User: What surface does this minibinder cover on its target, the bifunctional ligase/repressor BirA from a Bacteroidales bacterium?

Target: MIHYNIHWFESLHSTQDYLKNSFDDSLPKWTVFVAKEQIKGKGQGQNVWESEKDKNLTFSILLYPNFLQARDQFLITQILSLGIYDFLSHYLSNVFIKWPNDIYVGKNKICGILVQNQIIGMEYSTAFCGIGLNVNQTEFSFAPNPTSLKLELDRSFDLDILLEEVLDCIRIRYEQLENNLIADYKKEYMEKLLFYKVWSKYLYCDNEIMEAKIKDVDNFGRLILENRGGKEIIADLKQLKFLF

Starting binder: MTEEEIFKKELIEMAEAYMELKENDDDNDEEKIAEELEERAEELGEFFVVYDASYNEDGELVVWIRII

Predicted complex (target, then binder):
Amino acid sequence: MIHYNIHWFESLHSTQDYLKNSFDDSLPKWTVFVAKEQIKGKGQGQNVWESEKDKNLTFSILLYPNFLQARDQFLITQILSLGIYDFLSHYLSNVFIKWPNDIYVGKNKICGILVQNQIIGMEYSTAFCGIGLNVNQTEFSFAPNPTSLKLELDRSFDLDILLEEVLDCIRIRYEQLENNLIADYKKEYMEKLLFYKVWSKYLYCDNEIMEAKIKDVDNFGRLILENRGGKEIIADLKQLKFLF
Amino acid sequence: MTEEEIFKKELIEMAEAYMELKENDDDNDEEKIAEELEERAEELGEFFVVYDASYNEDGELVVWIRII
Repeated sequence: MIHYNIHWFESLHSTQDYLKNSFDDSLPKWTVFVAKEQIKGKGQGQNVWESEKDKNLTFSILLYPNFLQARDQFLITQILSLGIYDFLSHYLSNVFIKWPNDIYVGKNKICGILVQNQIIGMEYSTAFCGIGLNVNQTEFSFAPNPTSLKLELDRSFDLDILLEEVLDCIRIRYEQLENNLIADYKKEYMEKLLFYKVWSKYLYCDNEIMEAKIKDVDNFGRLILENRGGKEIIADLKQLKFLF
Repeated sequence: MTEEEIFKKELIEMAEAYMELKENDDDNDEEKIAEELEERAEELGEFFVVYDASYNEDGELVVWIRII
């Protein structure tokens, strides 16, 4: 039974750009564009994703989440995070989701997620789910705290096999969401979140070192923290830097 | 206002800002426009950025966004 429409490319500018430029609504859900090399891979904001050719999984998944309200689109990031968490947990301990869209092993980044969404007539139509997963790369030029499966396990992995495994884990989470056969996704996301309910230091608004405890995430993906004075702080990605 | 009503209002406002910036930019550089709108979103406290927007043949707003 074929679950995925997978296309491999030797080199792309980015899989997200390629999917956006080649998209039409005749492409089936679970179309997956995989690049062995991205010349300018995209991260959150203005960040770039570093990936050595043939070492990692850099891919985009096409989904049609029209069963969701457009305002609930952070759920897609949550199920992607949970799916990748599930996949990595088969191989590793000490796996965390790092808010809002990264996966860590300990304090080192192994995966980044970027979701781009199409809304038509105020309805959620399409999601382009970009994923960079470090597999066999061991030396990084500019990523600040990277890791990979090879660094953690001291062996190489077959990218074709791992792609199918990670897609299976994501698909299970997505289909549960789609079929309304509900786990409490926010509870699971929070329980797997790095520094959840732990006093930690943050750089707030590029100015103030703040000691706070992560309490929750809102429907739009903003982080809710409590400082030492008991005050609730709501922060988006640009306002908060983790201090490890 | 409900969270849905707030979201829809903010989405329309940011999509119109995108289209206005696109009209003022000689070269249709979607990435540059998205970067400028990300800065505006940060200044306004928005939780998403628009990186493409237009009206289709049926008059419906078509918007590409990501959460920030």

Reply: It covers an exposed strand around the target's Asn117 and Ile119, plus nearby loops and helices. The binder's second strand pairs with that strand, and its first helix lies alongside. All structures and outcomes here are computed, with none measured experimentally. Mutated residues are always the binder's, and the partners they touch are the target's.

User: What does the first trial do, with aspartate in place of Glu3, glutamine in place of Tyr51 and leucine in place of Ile68?

Reply: Tyr51 rests against Lys20 and Gln116; the others only graze the target. Predicted binding is essentially unchanged, so the starting design remains the running best. Gln51 hydrogen-bonds to Gln116, perhaps offsetting the lost ring packing.

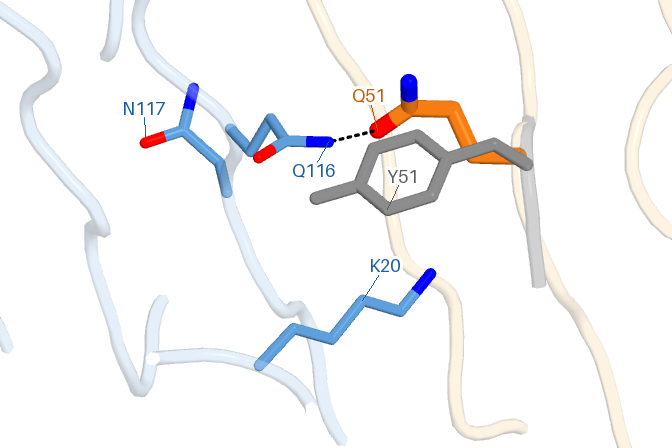
Glutamine in place of Tyr51 near the target's Lys20 and Gln116, with old side chain gray, new orange and target residues blue. Throughout, dashed lines are the polar contacts of just the one model drawn; the text follows the consensus of the predictions, so the two can differ.

User: What about leucine in place of Glu38, and lysine in place of both Leu61 and Ile65?

Reply: Glu38 skims Gln46, and Leu61 makes a backbone hydrogen bond with Gly121. Ile65 makes one with Asn117 and nestles against Gln73 and Ile119. The design ranks far lower, with no reliable bound arrangement. Burying a charge at 65 is a plausible cause.

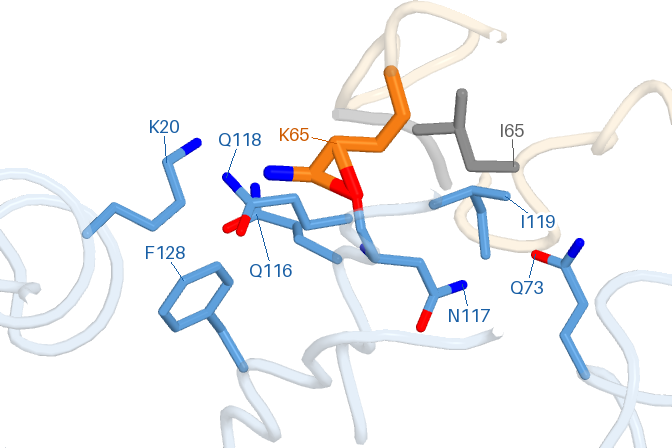
Lysine in place of Ile65, with the target's Gln73, Asn117 and Ile119.

User: And glutamate in place of Leu11, methionine in place of Leu61 and threonine in place of Val63?

Reply: Leu11 covers Ile119 and Met122, while Leu61 and Val63 pair with the target's backbone. Predicted binding is reduced. The pairing survives, but Glu11 loses Met122, and the binder's Phe7 shifts from its usual partners to Phe220. Added polarity probably suits this greasy patch poorly.

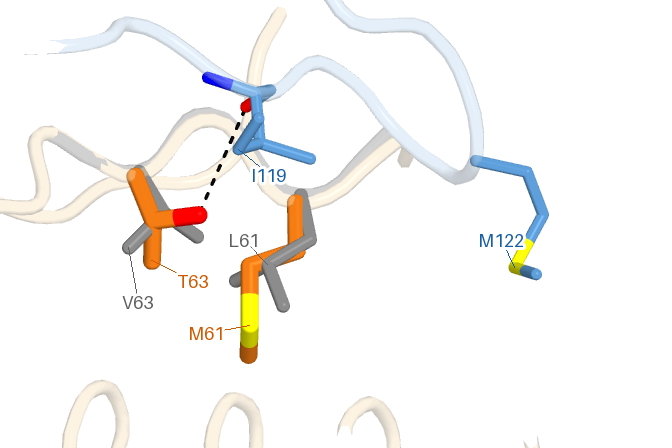
Methionine in place of Leu61 and threonine in place of Val63, with the target's Ile119 and Met122.

User: How about lysine in place of Glu3, alanine in place of Val62 and leucine in place of Ile65?

Reply: Glu3 brushes Arg71 and Phe220, Val62 sits against Gln118 and Ile120, and Ile65 touches Gln73 and Ile119. This is expected to be a weaker binder. Lys3 has no lasting contact, Ala62 hardly reaches its partners and Leu65 loses Gln73, suggesting a looser fit.

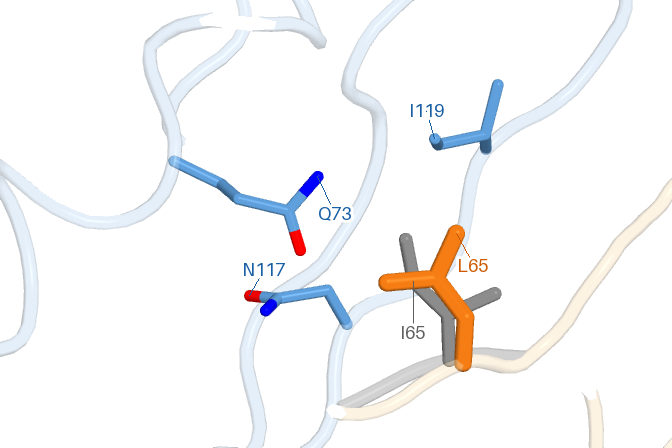
Leucine in place of Ile65, with the target's Gln73, Asn117 and Ile119.

User: What follows from aspartate in place of Glu31, leucine in place of Glu60 and glutamate in place of Ile65?

Reply: Glu31 grazes Lys42, Glu60 leans on Ile120, and Ile65 lies between Gln73 and Ile119. Predicted binding is greatly reduced, and no convincing complex emerges. Position 65 seems to reject either charge, though companion mutations may contribute.

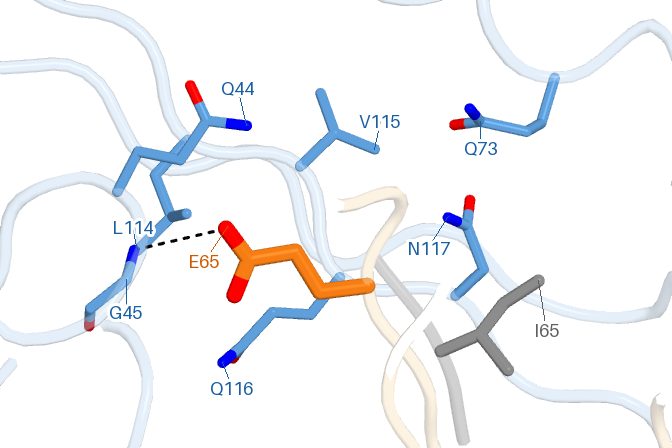
Glutamate in place of Ile65, with the target's Gln73, Val115 and Asn117.

User: And aspartate in place of Glu3, serine in place of Glu46 and valine in place of Ile68?

Reply: All touch lightly: Glu3 at Arg71 and Phe220, Glu46 at Asp236, and Ile68 around Leu237. The design ranks higher and becomes the running best, carrying all three forward. Asp3 hydrogen-bonds to Asn219 and meets Phe220, while Val68 settles against Lys238. Ser46 may ease repulsion from Asp236, but no mutation can be credited individually.

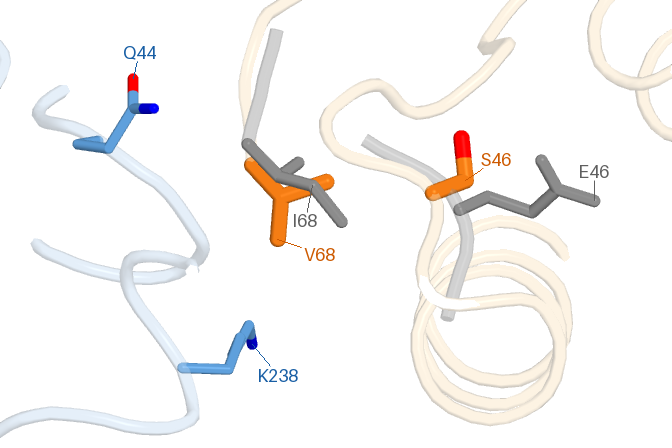
Valine in place of Ile68 and serine in place of Glu46, with the target's Gln44 and Lys238.

User: What about aspartate in place of Glu31, glutamate in place of Asp52 and proline in place of Ile67?

Reply: In the running best, Glu31 forms a salt bridge with Lys40 and Asp52 just reaches Lys20. Ile67 touches Phe74 and hydrogen-bonds through its backbone to Gln44. Predicted binding is improved, and these mutations join the running best. Glu52 forms a salt bridge with Lys20, but Asp31 and Pro67 give up their predecessors' interactions. Proline might stiffen the strand's end; the contacts alone do not explain the gain.

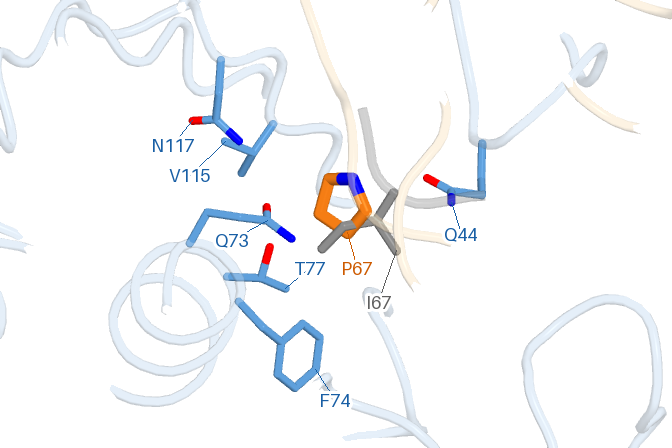
Proline in place of Ile67, with the target's Gln44, Phe74 and Val115.

User: How does it fare with tyrosine in place of Phe47, valine in place of Leu61 and alanine in place of Val68?

Reply: Phe47 lies against Gln73 and Phe220, Leu61 pairs with Gly121, and Val68 skims Lys238 and its neighbors. The variant ranks lower than the running best. Val61 keeps the pairing, but Tyr47 trades Gln73 for Arg222 and Ala68 reaches less. The added hydroxyl may displace the ring.

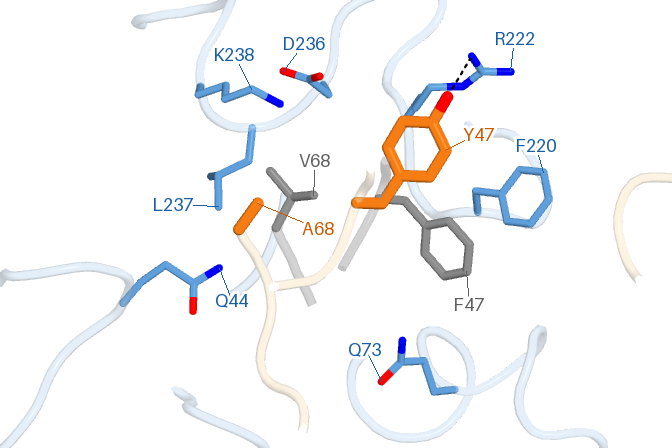
Tyrosine in place of Phe47 and alanine in place of Val68, with the target's Gln73, Phe220, Arg222 and Lys238.

User: And leucine in place of Tyr51, histidine in place of Trp64 and tryptophan in place of Ile65?

Reply: Tyr51 touches Gln116; Trp64 spans Lys20, Asn117, Gln118 and Phe128; Ile65 meets Gln73, Asn117 and Ile119. A much weaker binder is expected. Most contacts persist, and His64 hydrogen-bonds to Gln118 while losing Asn117. Shape may be the problem, with less bulk at 64 and too much at 65.

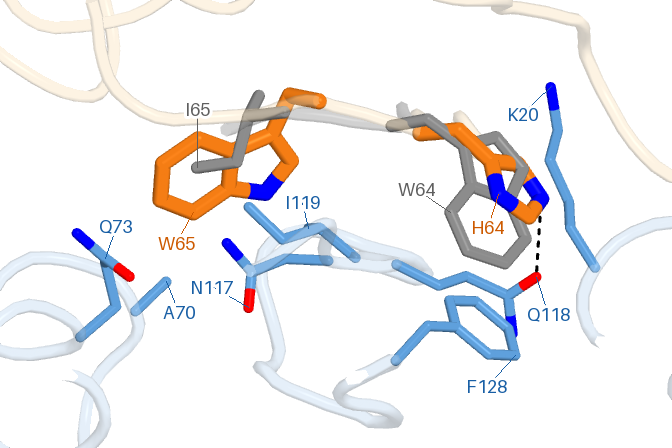
Tryptophan in place of Ile65 and histidine in place of Trp64, with the target's Gln73, Gln118, Ile119 and Phe128.

User: What about asparagine in place of Asp31, isoleucine in place of Phe48 and leucine in place of Ile65?

Reply: Only Ile65 holds steady contacts, with Gln73, Asn117 and Ile119. Predicted binding is reduced. Leu65 keeps its backbone bond and Ile119 but again loses Gln73, so isoleucine's branching likely fits better. Ile48 could also disturb the binder's fold.

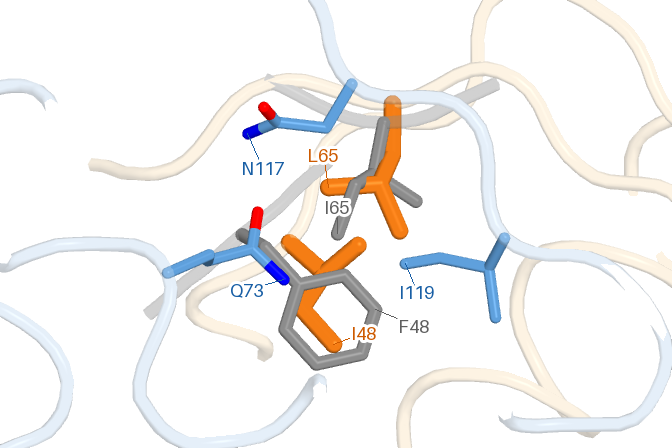
Leucine in place of Ile65 and isoleucine in place of Phe48, with the target's Gln73, Asn117 and Ile119.

User: And alanine in place of Glu38, methionine in place of Glu42 and lysine in place of Glu52?

Reply: Glu38 now hydrogen-bonds to Gln46 and forms a salt bridge with Lys238. Glu52 bridges to Lys20, and Glu42 has no regular partner. This design ranks lower. Met42 reaches Lys238, but both salt bridges vanish, which probably costs more.

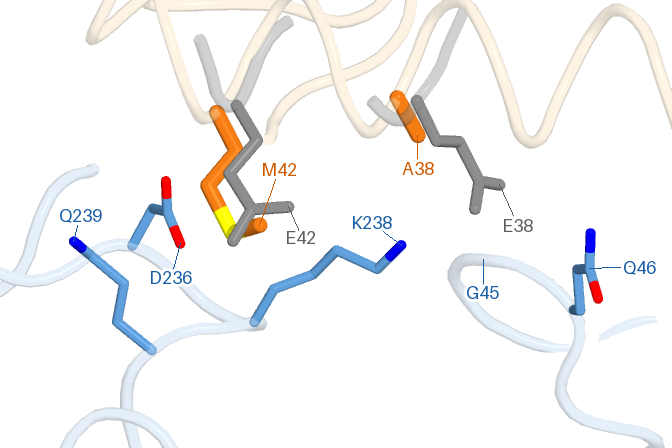
Alanine in place of Glu38 and methionine in place of Glu42, with the target's Gln46 and Lys238.

User: What happens with histidine in place of Phe7, glutamine in place of Glu42 and phenylalanine in place of Tyr51?

Reply: Phe7 covers Ala70, Arg71 and Ile119, Glu42 is free, and Tyr51 touches Gln116. The result is expected to be a weaker binder. Phe51 adds Lys20, but His7 loses Ile119, suggesting that a smaller, polar ring covers this spot less well.

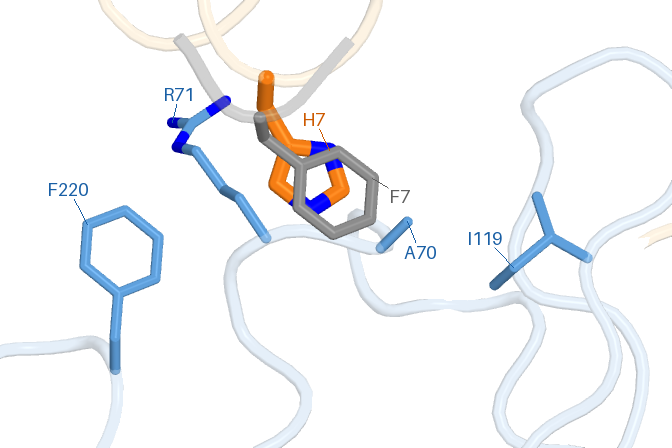
Histidine in place of Phe7, with the target's Ala70, Arg71 and Ile119.

User: And aspartate in place of Asn28, lysine in place of Glu42 and aspartate in place of Glu52?

Reply: Of these, only Glu52 engages the target, at Lys20. Predicted binding is about the same, and the running best stands. Asp52 keeps the salt bridge, so charge apparently matters more than length there.

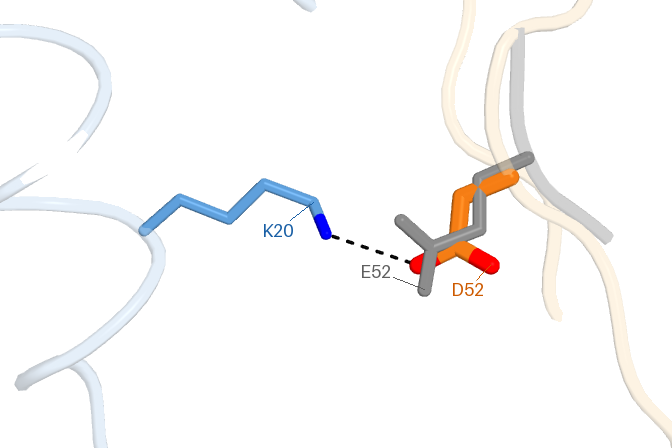
Aspartate in place of Glu52, with the target's Lys20.

User: What about phenylalanine in place of Asp3, and leucine in place of both Arg66 and Pro67?

Reply: Asp3 rests on Phe220, while Arg66 and Pro67 brush Val115. The variant ranks lower. Phe3 adds Arg71, Leu66 meets Leu114 and Gln116, and Leu67 reaches Gln44, Gln73, Phe74 and Phe220. However, the binder's Glu4 and Phe7 lose Arg71 and its Trp64 loses Lys20, so the new packing may displace better interactions.

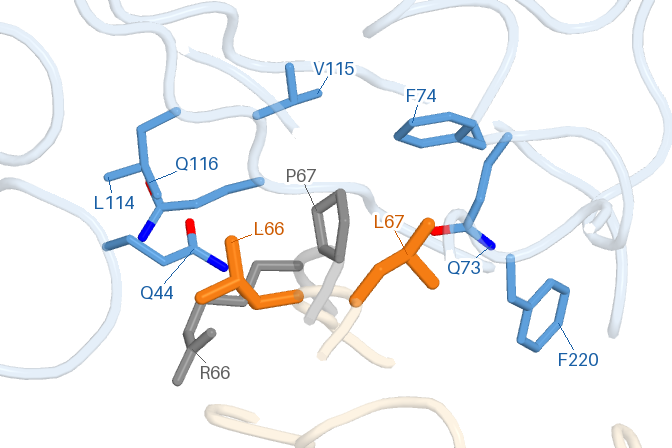
Leucine in place of both Pro67 and Arg66, with the target's Gln44, Phe74, Leu114 and Gln116.

User: And serine in place of Val63, asparagine in place of Trp64 and tryptophan in place of Ile65?

Reply: Val63 pairs with Ile119, Trp64 stretches from Lys20 to Phe128, and Ile65 fits against Gln73, Asn117 and Ile119. Predicted binding is sharply reduced. The backbone bonds remain, but Asn64 offers only a hydrogen bond to Gln118, and Trp65 misses Gln73. Strand pairing seems insufficient without well-fitted side chains.

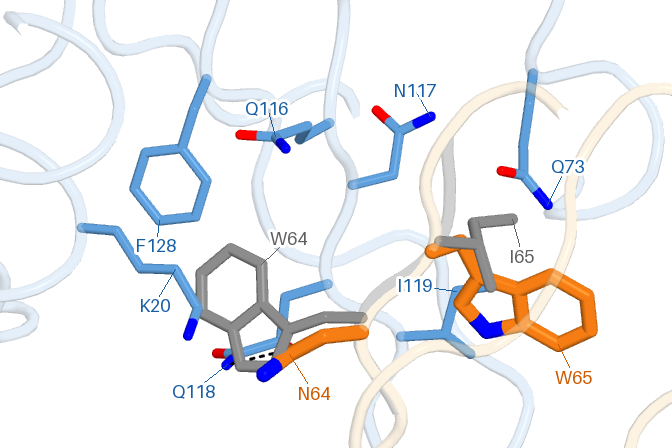
Tryptophan in place of Ile65 and asparagine in place of Trp64, with the target's Gln73, Gln118 and Phe128.

User: Which design is best overall?

Reply: The one from the seventh trial, which ranks higher than the start and has a confidently predicted interface. It carries Asp3, Asp31, Ser46, Glu52, Pro67 and Val68.

Final binder: MTDEEIFKKELIEMAEAYMELKENDDDNDEDKIAEELEERAEELGSFFVVYEASYNEDGELVVWIRPV

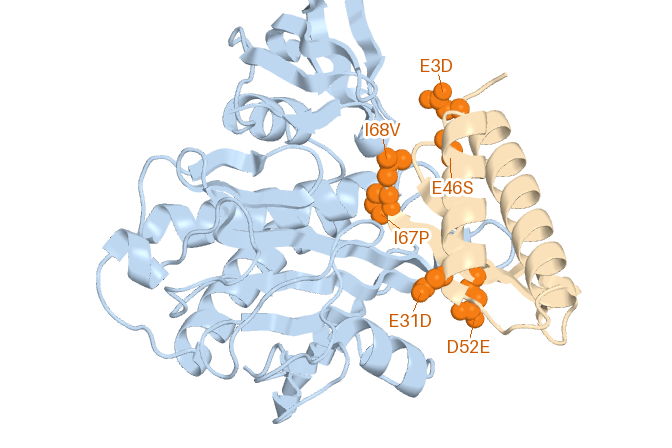
The whole final complex, with the target pale blue, the binder pale orange and side chains that differ from the start as orange spheres.

User: What does this target want from a binder?

Reply: The predictions favor backbone pairing from binder positions 61, 63 and 65 to the target's Gly121, Ile119 and Asn117. On the binder, they favor isoleucine at 65, a broad aromatic at 64, valine at 62, and nonpolar Phe7, Leu11 and Phe47 over the target's Ile119, Met122 and Phe220. Acids at binder positions 38 and 52 suit the target's Lys238 and Lys20.

Mutations came in groups, so individual effects remain inferences. Still, the predictions argue against charge, extra bulk or even leucine at 65, smaller residues at 62 and 64, polar residues at 7 and 11, and removing those acids.